Substitutions in a minibinder against bacterial ribosomal protein uL24

The binder covered a surface of strands and loops on uL24, a protein of the bacterial large ribosomal subunit, where exposed hydrophobic side chains lay among lysines and other polar residues. Nothing was tested in the laboratory, and all structures and effects on binding were computed.

Target sequence: MKIKKGDNVIVIAGKDRGKTGKVEKVFTKTDMVLVEGVNVITKHQKNRRSGSQGQVVKKAAPVHVSNVALSEGGKPVRVGYKQEGEKKARVSRKSGKTI

Starting binder, 94 residues: GEEDVTYEDLERIARRLAAEGSPSEAELRRFVELLKRYFRLILADIEDPEDAFETFLGLASELFGKAGLDPSKSPLFQELRDEVEREREEAASQ

The two are predicted to dock like this:
């Protein structure tokens, strides 16, 4: 899986298309990622009293990696690699900058 | 049955169904069966069963769309939803 925790991604398909966010967690068995602000579900936390205005708890739910791409400046980018010493670094093929 | 179904498998099948234009009932039920197996992998990977359920429904709805099917008008999608909801409830009670 090319997406790592901490990456900035943009949703390229599905209901959240166009949204961007940081990857908070990766799920390797199903190739899913938890992206900040993406696939947000709203859960109502009941207050101590029924019928009062309850606290809305928003929680991101995972999405499949095929629905996201690495983001640079709010736009999807393709990943390249370049040699930095003994290691390869991911780079944006558009800008050449290290991701 | 322990060969894991992947999202890529499901997407490939969905695209084939859309390309055929008139998929058989057997093909559609196969697609739904593989979706159910994929839900079990999601349940194993995502800790909160309610999150797994919501994640899966979103994915399944998208895959139905890729297959040229309208989830809101498909009895097979409703069967799928009902079955995975039962599995979610069983997982939540453990």

In the starting model, binder helix 2 used Y38 and D45 to hydrogen bond with the target loop around T30, and the adjoining I46 rested against target F27 and P62. Binder D48, E50 and D51 formed an acidic patch opposite target K43 and K59. Along helix 3, E54, T55 and L59 covered target I41, P62 and M32, while Y7 on helix 1 met target H64.

The first step was D45E, with which predicted binding held steady. Aspartate had hydrogen bonded to the backbone of target K29 and T30 and to the T30 side chain. The longer glutamate kept these bonds and reached the backbone of target T28, but lost close packing against T30. The substitution was not kept.

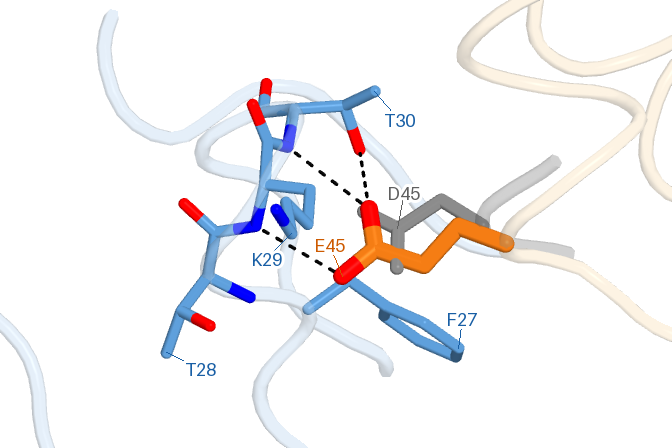
D45E beside target F27, T28, K29 and T30, with the old side chain gray, the new one orange and target residues blue. Only one of the repeated predictions is pictured each time, with dashes for its possible hydrogen bonds; a bond that most other predictions lack is treated as absent in the text.

The binder with D51E/E62I was predicted to outbind the starting design and became the best design so far. Binder E62 had made no lasting contact, whereas isoleucine lay against target A13, G14 and N67. Binder E51 kept the salt bridge to target K59, lost that to K43 and touched A61. Covering small loop residues with a nonpolar side chain plausibly helped, although neither substitution was tried alone.

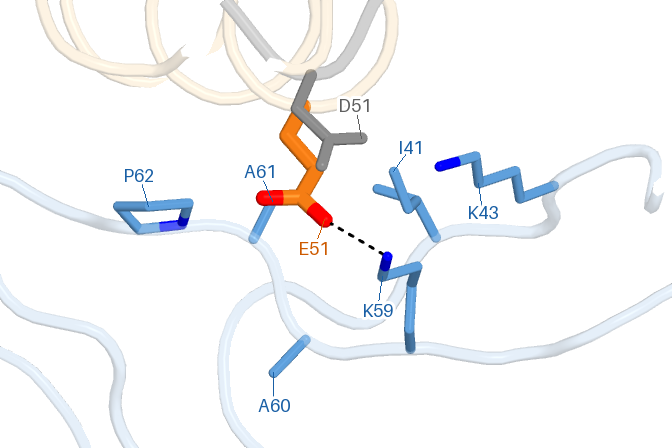
D51E with target I41, K43, K59, A61 and P62.

The Y7W variant was predicted to associate far less readily than the best design so far and was discarded. Tyrosine had rested against target H64 and S66, but with tryptophan the binder could not be placed reliably. The larger ring system may not have fitted there.

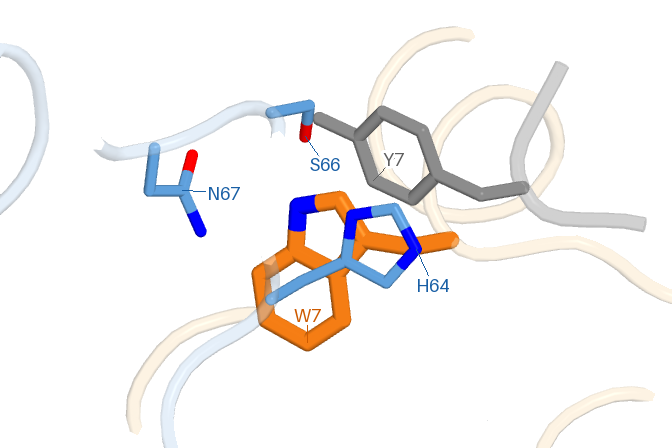
Y7W near target H64, S66 and N67.

With D45N/D48E/E51A/E54K, modelled binding weakened sharply, and the set was rejected. The original residues had bonded to the target's T30 loop, paired with K43 and K59, and covered I41. No dependable complex emerged for the variant. Removing three negative charges and adding a positive one probably suited this lysine-rich surface poorly.

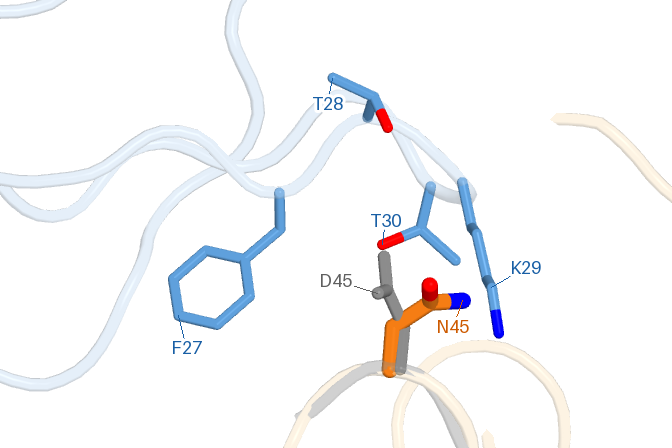
D45N, overlaid on the earlier design's pose, with target F27, T28, K29 and T30.

The binder with Y38P/I42T/D45M/I62Q was predicted to fall far short of the best design so far and was dropped. Its position on the target was uncertain, and several causes were plausible. Proline could have distorted helix 2, and methionine could not reproduce the aspartate's hydrogen bonds. The isoleucines that had covered target M32 and the patch of A13, G14 and N67 had also given way to polar residues.

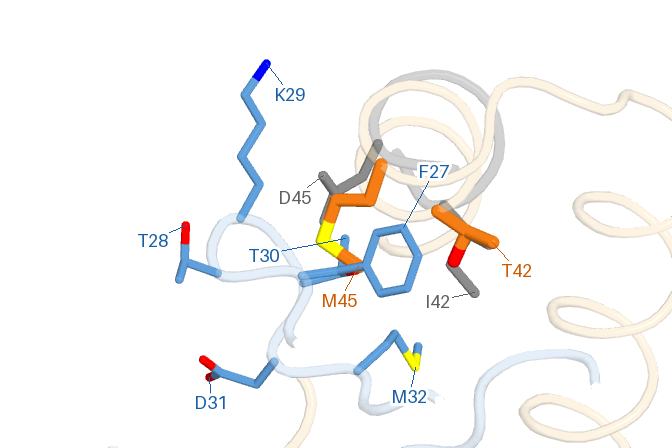
D45M and I42T, overlaid on the earlier design's pose, with target F27 through M32.

The T55G variant was predicted to associate far more readily and became the best design so far. Threonine had pressed against target M32 and P62 and hydrogen bonded to the P62 backbone, while glycine only grazed M32, N39, A61 and P62. Nearby contacts shifted: binder I42 moved from target M32 to T30, binder I46 gained target M32, and binder E50 gained target I41. Removing the side chain may have let helix 3 settle more comfortably on the target, outweighing the lost hydrogen bond.

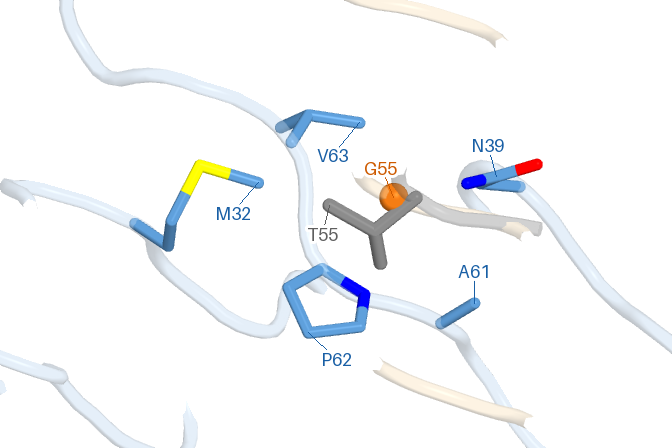
T55G facing target M32, N39, A61, P62 and V63.

With G55Y, predicted binding fell steeply, so glycine stayed. Where glycine had skimmed the target around P62, tyrosine yielded no trustworthy bound arrangement. This suggested too little room for an aromatic ring between helix and target.

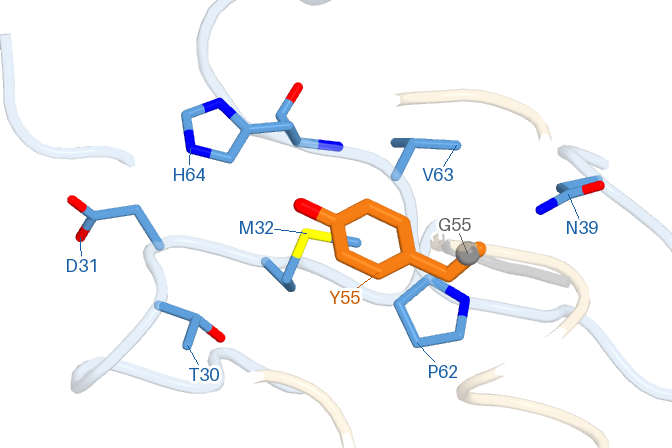
G55Y, overlaid on the earlier design's pose, near target M32, N39, P62 and H64.

The binder with I42A/D48W/E50Q/E54D underperformed the best design so far by a wide predicted margin and was set aside. Binder I42 had contacted target T30, and binder E50 and E54 had lain against target I41, but the new contacts could not be established. Tryptophan could not replace the salt bridges from binder D48 to target K43 and K59, and the shorter side chains at 42 and 54 may also have cost packing.

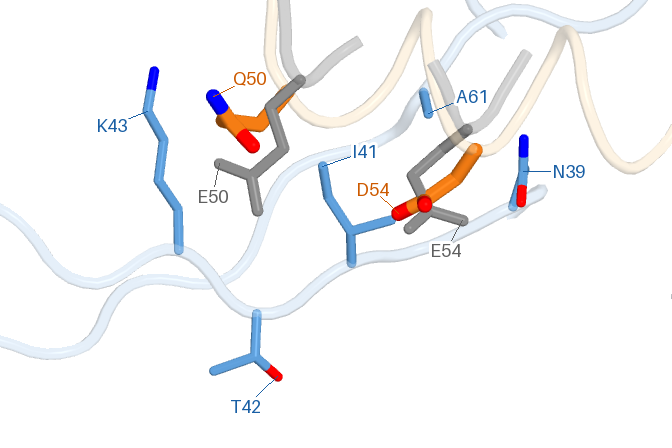
E54D and E50Q, overlaid on the earlier design's pose, near target N39, I41 and K43.

The I42S/D48N variant was computed to associate much less readily than the best design so far and was not kept. Serine only brushed target T30, where isoleucine had been in close contact. Asparagine, similar to aspartate in size but uncharged, lost the salt bridges to target K43 and K59, and binder E50 came away from target I41. Nonpolar bulk at 42, charge at 48, or both appeared to matter.

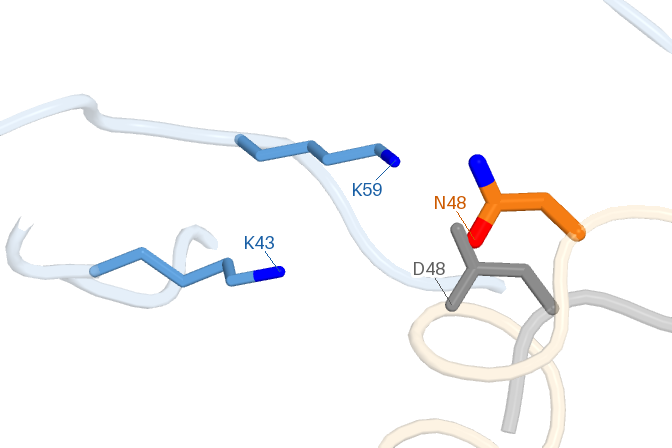
D48N opposite target K43 and K59.

With D45E/E54Y, predicted binding improved, and both substitutions were carried forward. Binder E45 again extended its hydrogen bonding to the backbone of target T28. Binder Y54 kept the glutamate's backbone hydrogen bond to target N39 and its contact with I41. Because D45E alone had been neutral, an aromatic ring against hydrophobic I41 was a plausible source of the gain, though that earlier comparison came from a different background.

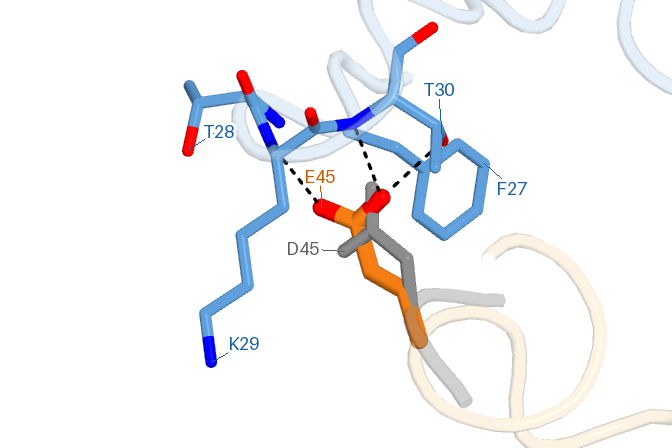
D45E with target F27, T28, K29 and T30.

The binder with L41Y/E47I/Y54K/G55S was predicted to bind far more weakly than the best design so far and was rejected. Binder K54 still touched target I41 but brought a positive charge near target K15. Serine restored a side chain at 55 and a hydrogen bond to the target P62 backbone, while binder I42 and I46 lost the contacts gained with glycine. Binder positions 41 and 47 remained marginal or out of contact, leaving repulsion and crowding as the likelier causes.

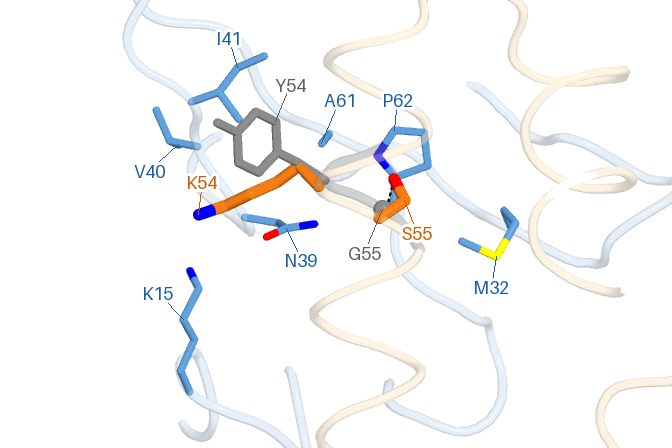
Y54K and G55S among target K15, M32, N39, I41 and P62.

The L69I variant was expected to associate about as readily as the best design so far, and leucine was retained. Neither side chain made a persistent target contact from this binder loop, consistent with the lack of effect.

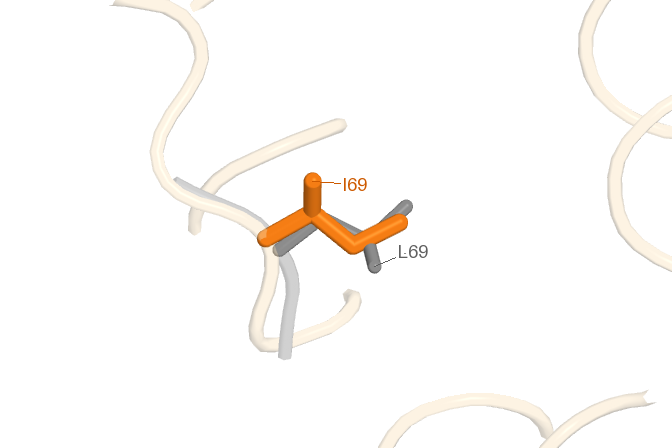
L69I, with no target residue close enough to be drawn.

With E51A, modelled binding was essentially unchanged, and glutamate stayed. Alanine gave up the salt bridge to target K59 and only lightly touched K59, A61 and P62, while binder I42 replaced I46 against target M32. This salt bridge therefore seemed dispensable, perhaps because binder D48 already paired with the same lysine.

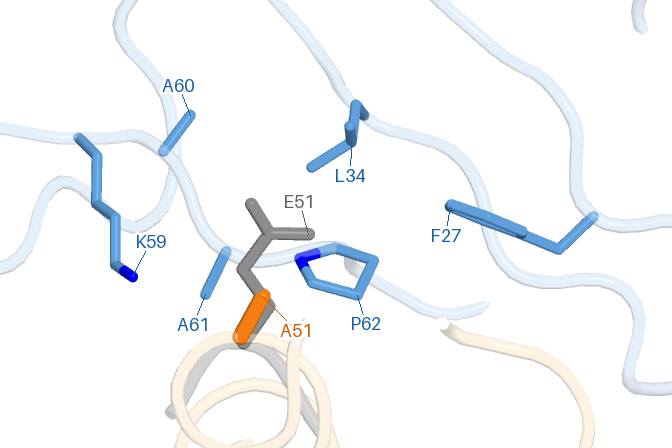
E51A near target F27, L34, K59, A61 and P62.

The binder with Y38F/L41Q/G58H/R88M was predicted to outbind the best design so far and replaced it. Binder G58 had made no stable contact, whereas histidine reached target K15, N39 and V63. Binder F38 exchanged the tyrosine's hydrogen bond to the target T30 backbone for packing against that residue, and binder I42 added a contact with target M32. Binder Q41 stayed peripheral, and M88 did not engage the target. The surface added by histidine was the most evident explanation, but its contribution was not isolated.

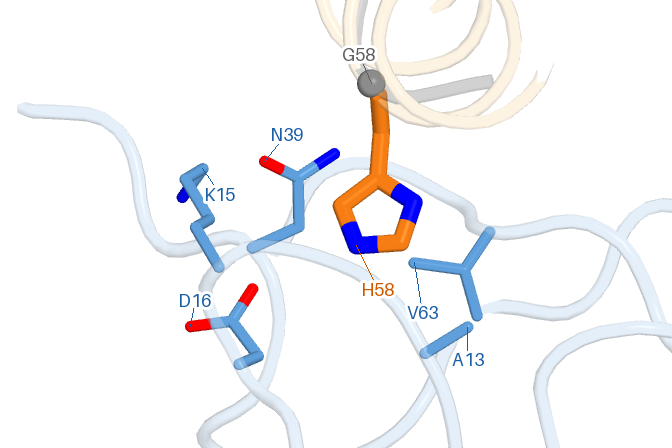
G58H with target A13, K15, D16, N39 and V63.

The I46V variant was predicted to associate about as readily as the best design so far and was not adopted. Isoleucine had spanned target F27, M32 and P62, while the shorter valine reached only F27. The contacts with M32 and P62 from this position apparently added little.

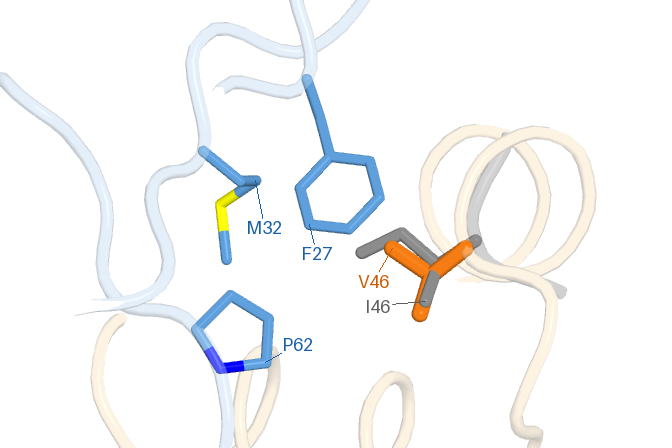
I46V beside target F27, M32 and P62.

With Y7I, computed binding stayed level, and tyrosine was retained. Isoleucine kept contact with target H64 but lost the tyrosine's packing against S66 and hydrogen bond to N67. Together with Y7W, this suggested that the site accepted a smaller nonpolar side chain more easily than a larger one.

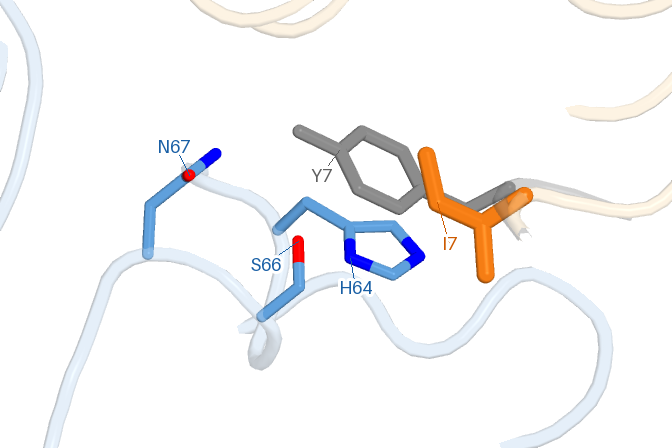
Y7I near target H64, S66 and N67.

The binder with E45D/I46Y/E50D/G55A was predicted to trail the best design so far by a large margin and was discarded. Binder D45 touched target K29 but made none of the glutamate's hydrogen bonds, and binder Y46 lost target M32. Binder D50 traded contact with target I41 for a salt bridge to K43, while binder A55 pressed on target P62. Since aspartate at 45 had bonded to the loop in earlier designs, added bulk at 46 or 55 may have displaced it.

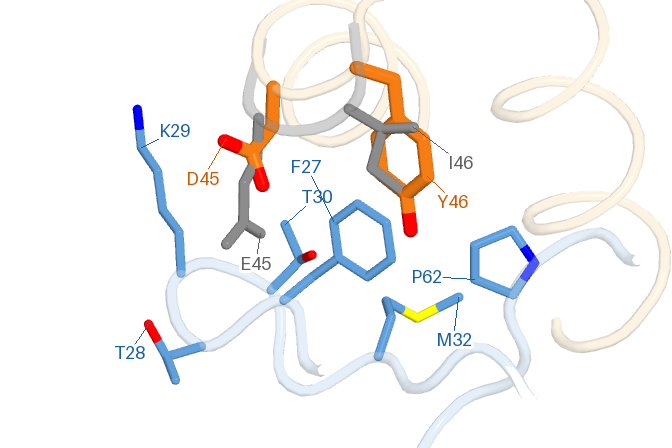
E45D and I46Y with target F27, K29, T30, M32 and P62.

The best design overall carried Y38F/L41Q/D45E/D51E/E54Y/T55G/G58H/E62I/R88M. It was predicted to bind far better than the starting design, and its interface was modelled with confidence.

Final binder: GEEDVTYEDLERIARRLAAEGSPSEAELRRFVELLKRFFRQILAEIEDPEEAFYGFLHLASILFGKAGLDPSKSPLFQELRDEVEREMEEAASQ

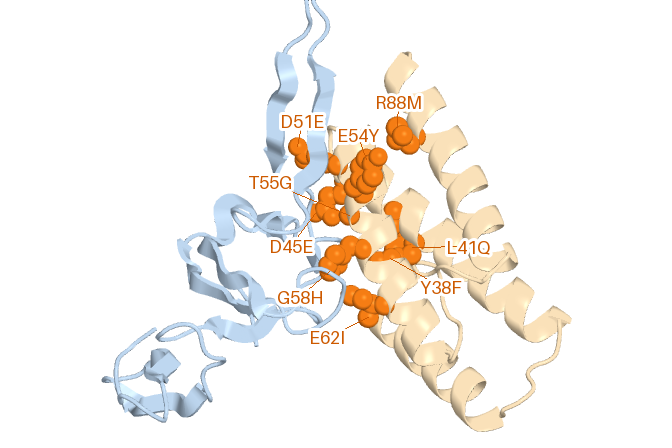
The whole final complex, with the target pale blue, the binder pale orange and side chains that differ from the start as orange spheres.

The predictions favored a binder that left room at the centre of the interface and covered the surface around it. Glycine at binder position 55, opposite target P62, gave the clearest individual gain. The better designs also had tyrosine at 54 against target I41, histidine at 58 against target K15, N39 and V63, and isoleucine at 62 over target A13 and G14, although each arrived with other substitutions. They kept a carboxylate at binder 45, of either length, for the target's T30 loop, and aspartate at 48 for target K43 and K59. Nonpolar side chains at binder 38, 42, 46 and 59 covered target F27, T30, M32 and H64.

Smaller side chains were tolerated at binder positions 7, 46 and 51. The predictions disfavored tryptophan at 7 and bulk at 55. Less certainly, because the substitutions came in groups, they also argued against lysine at 54, proline in helix 2, a small residue at 42 and loss of negative charge at 45 or 48.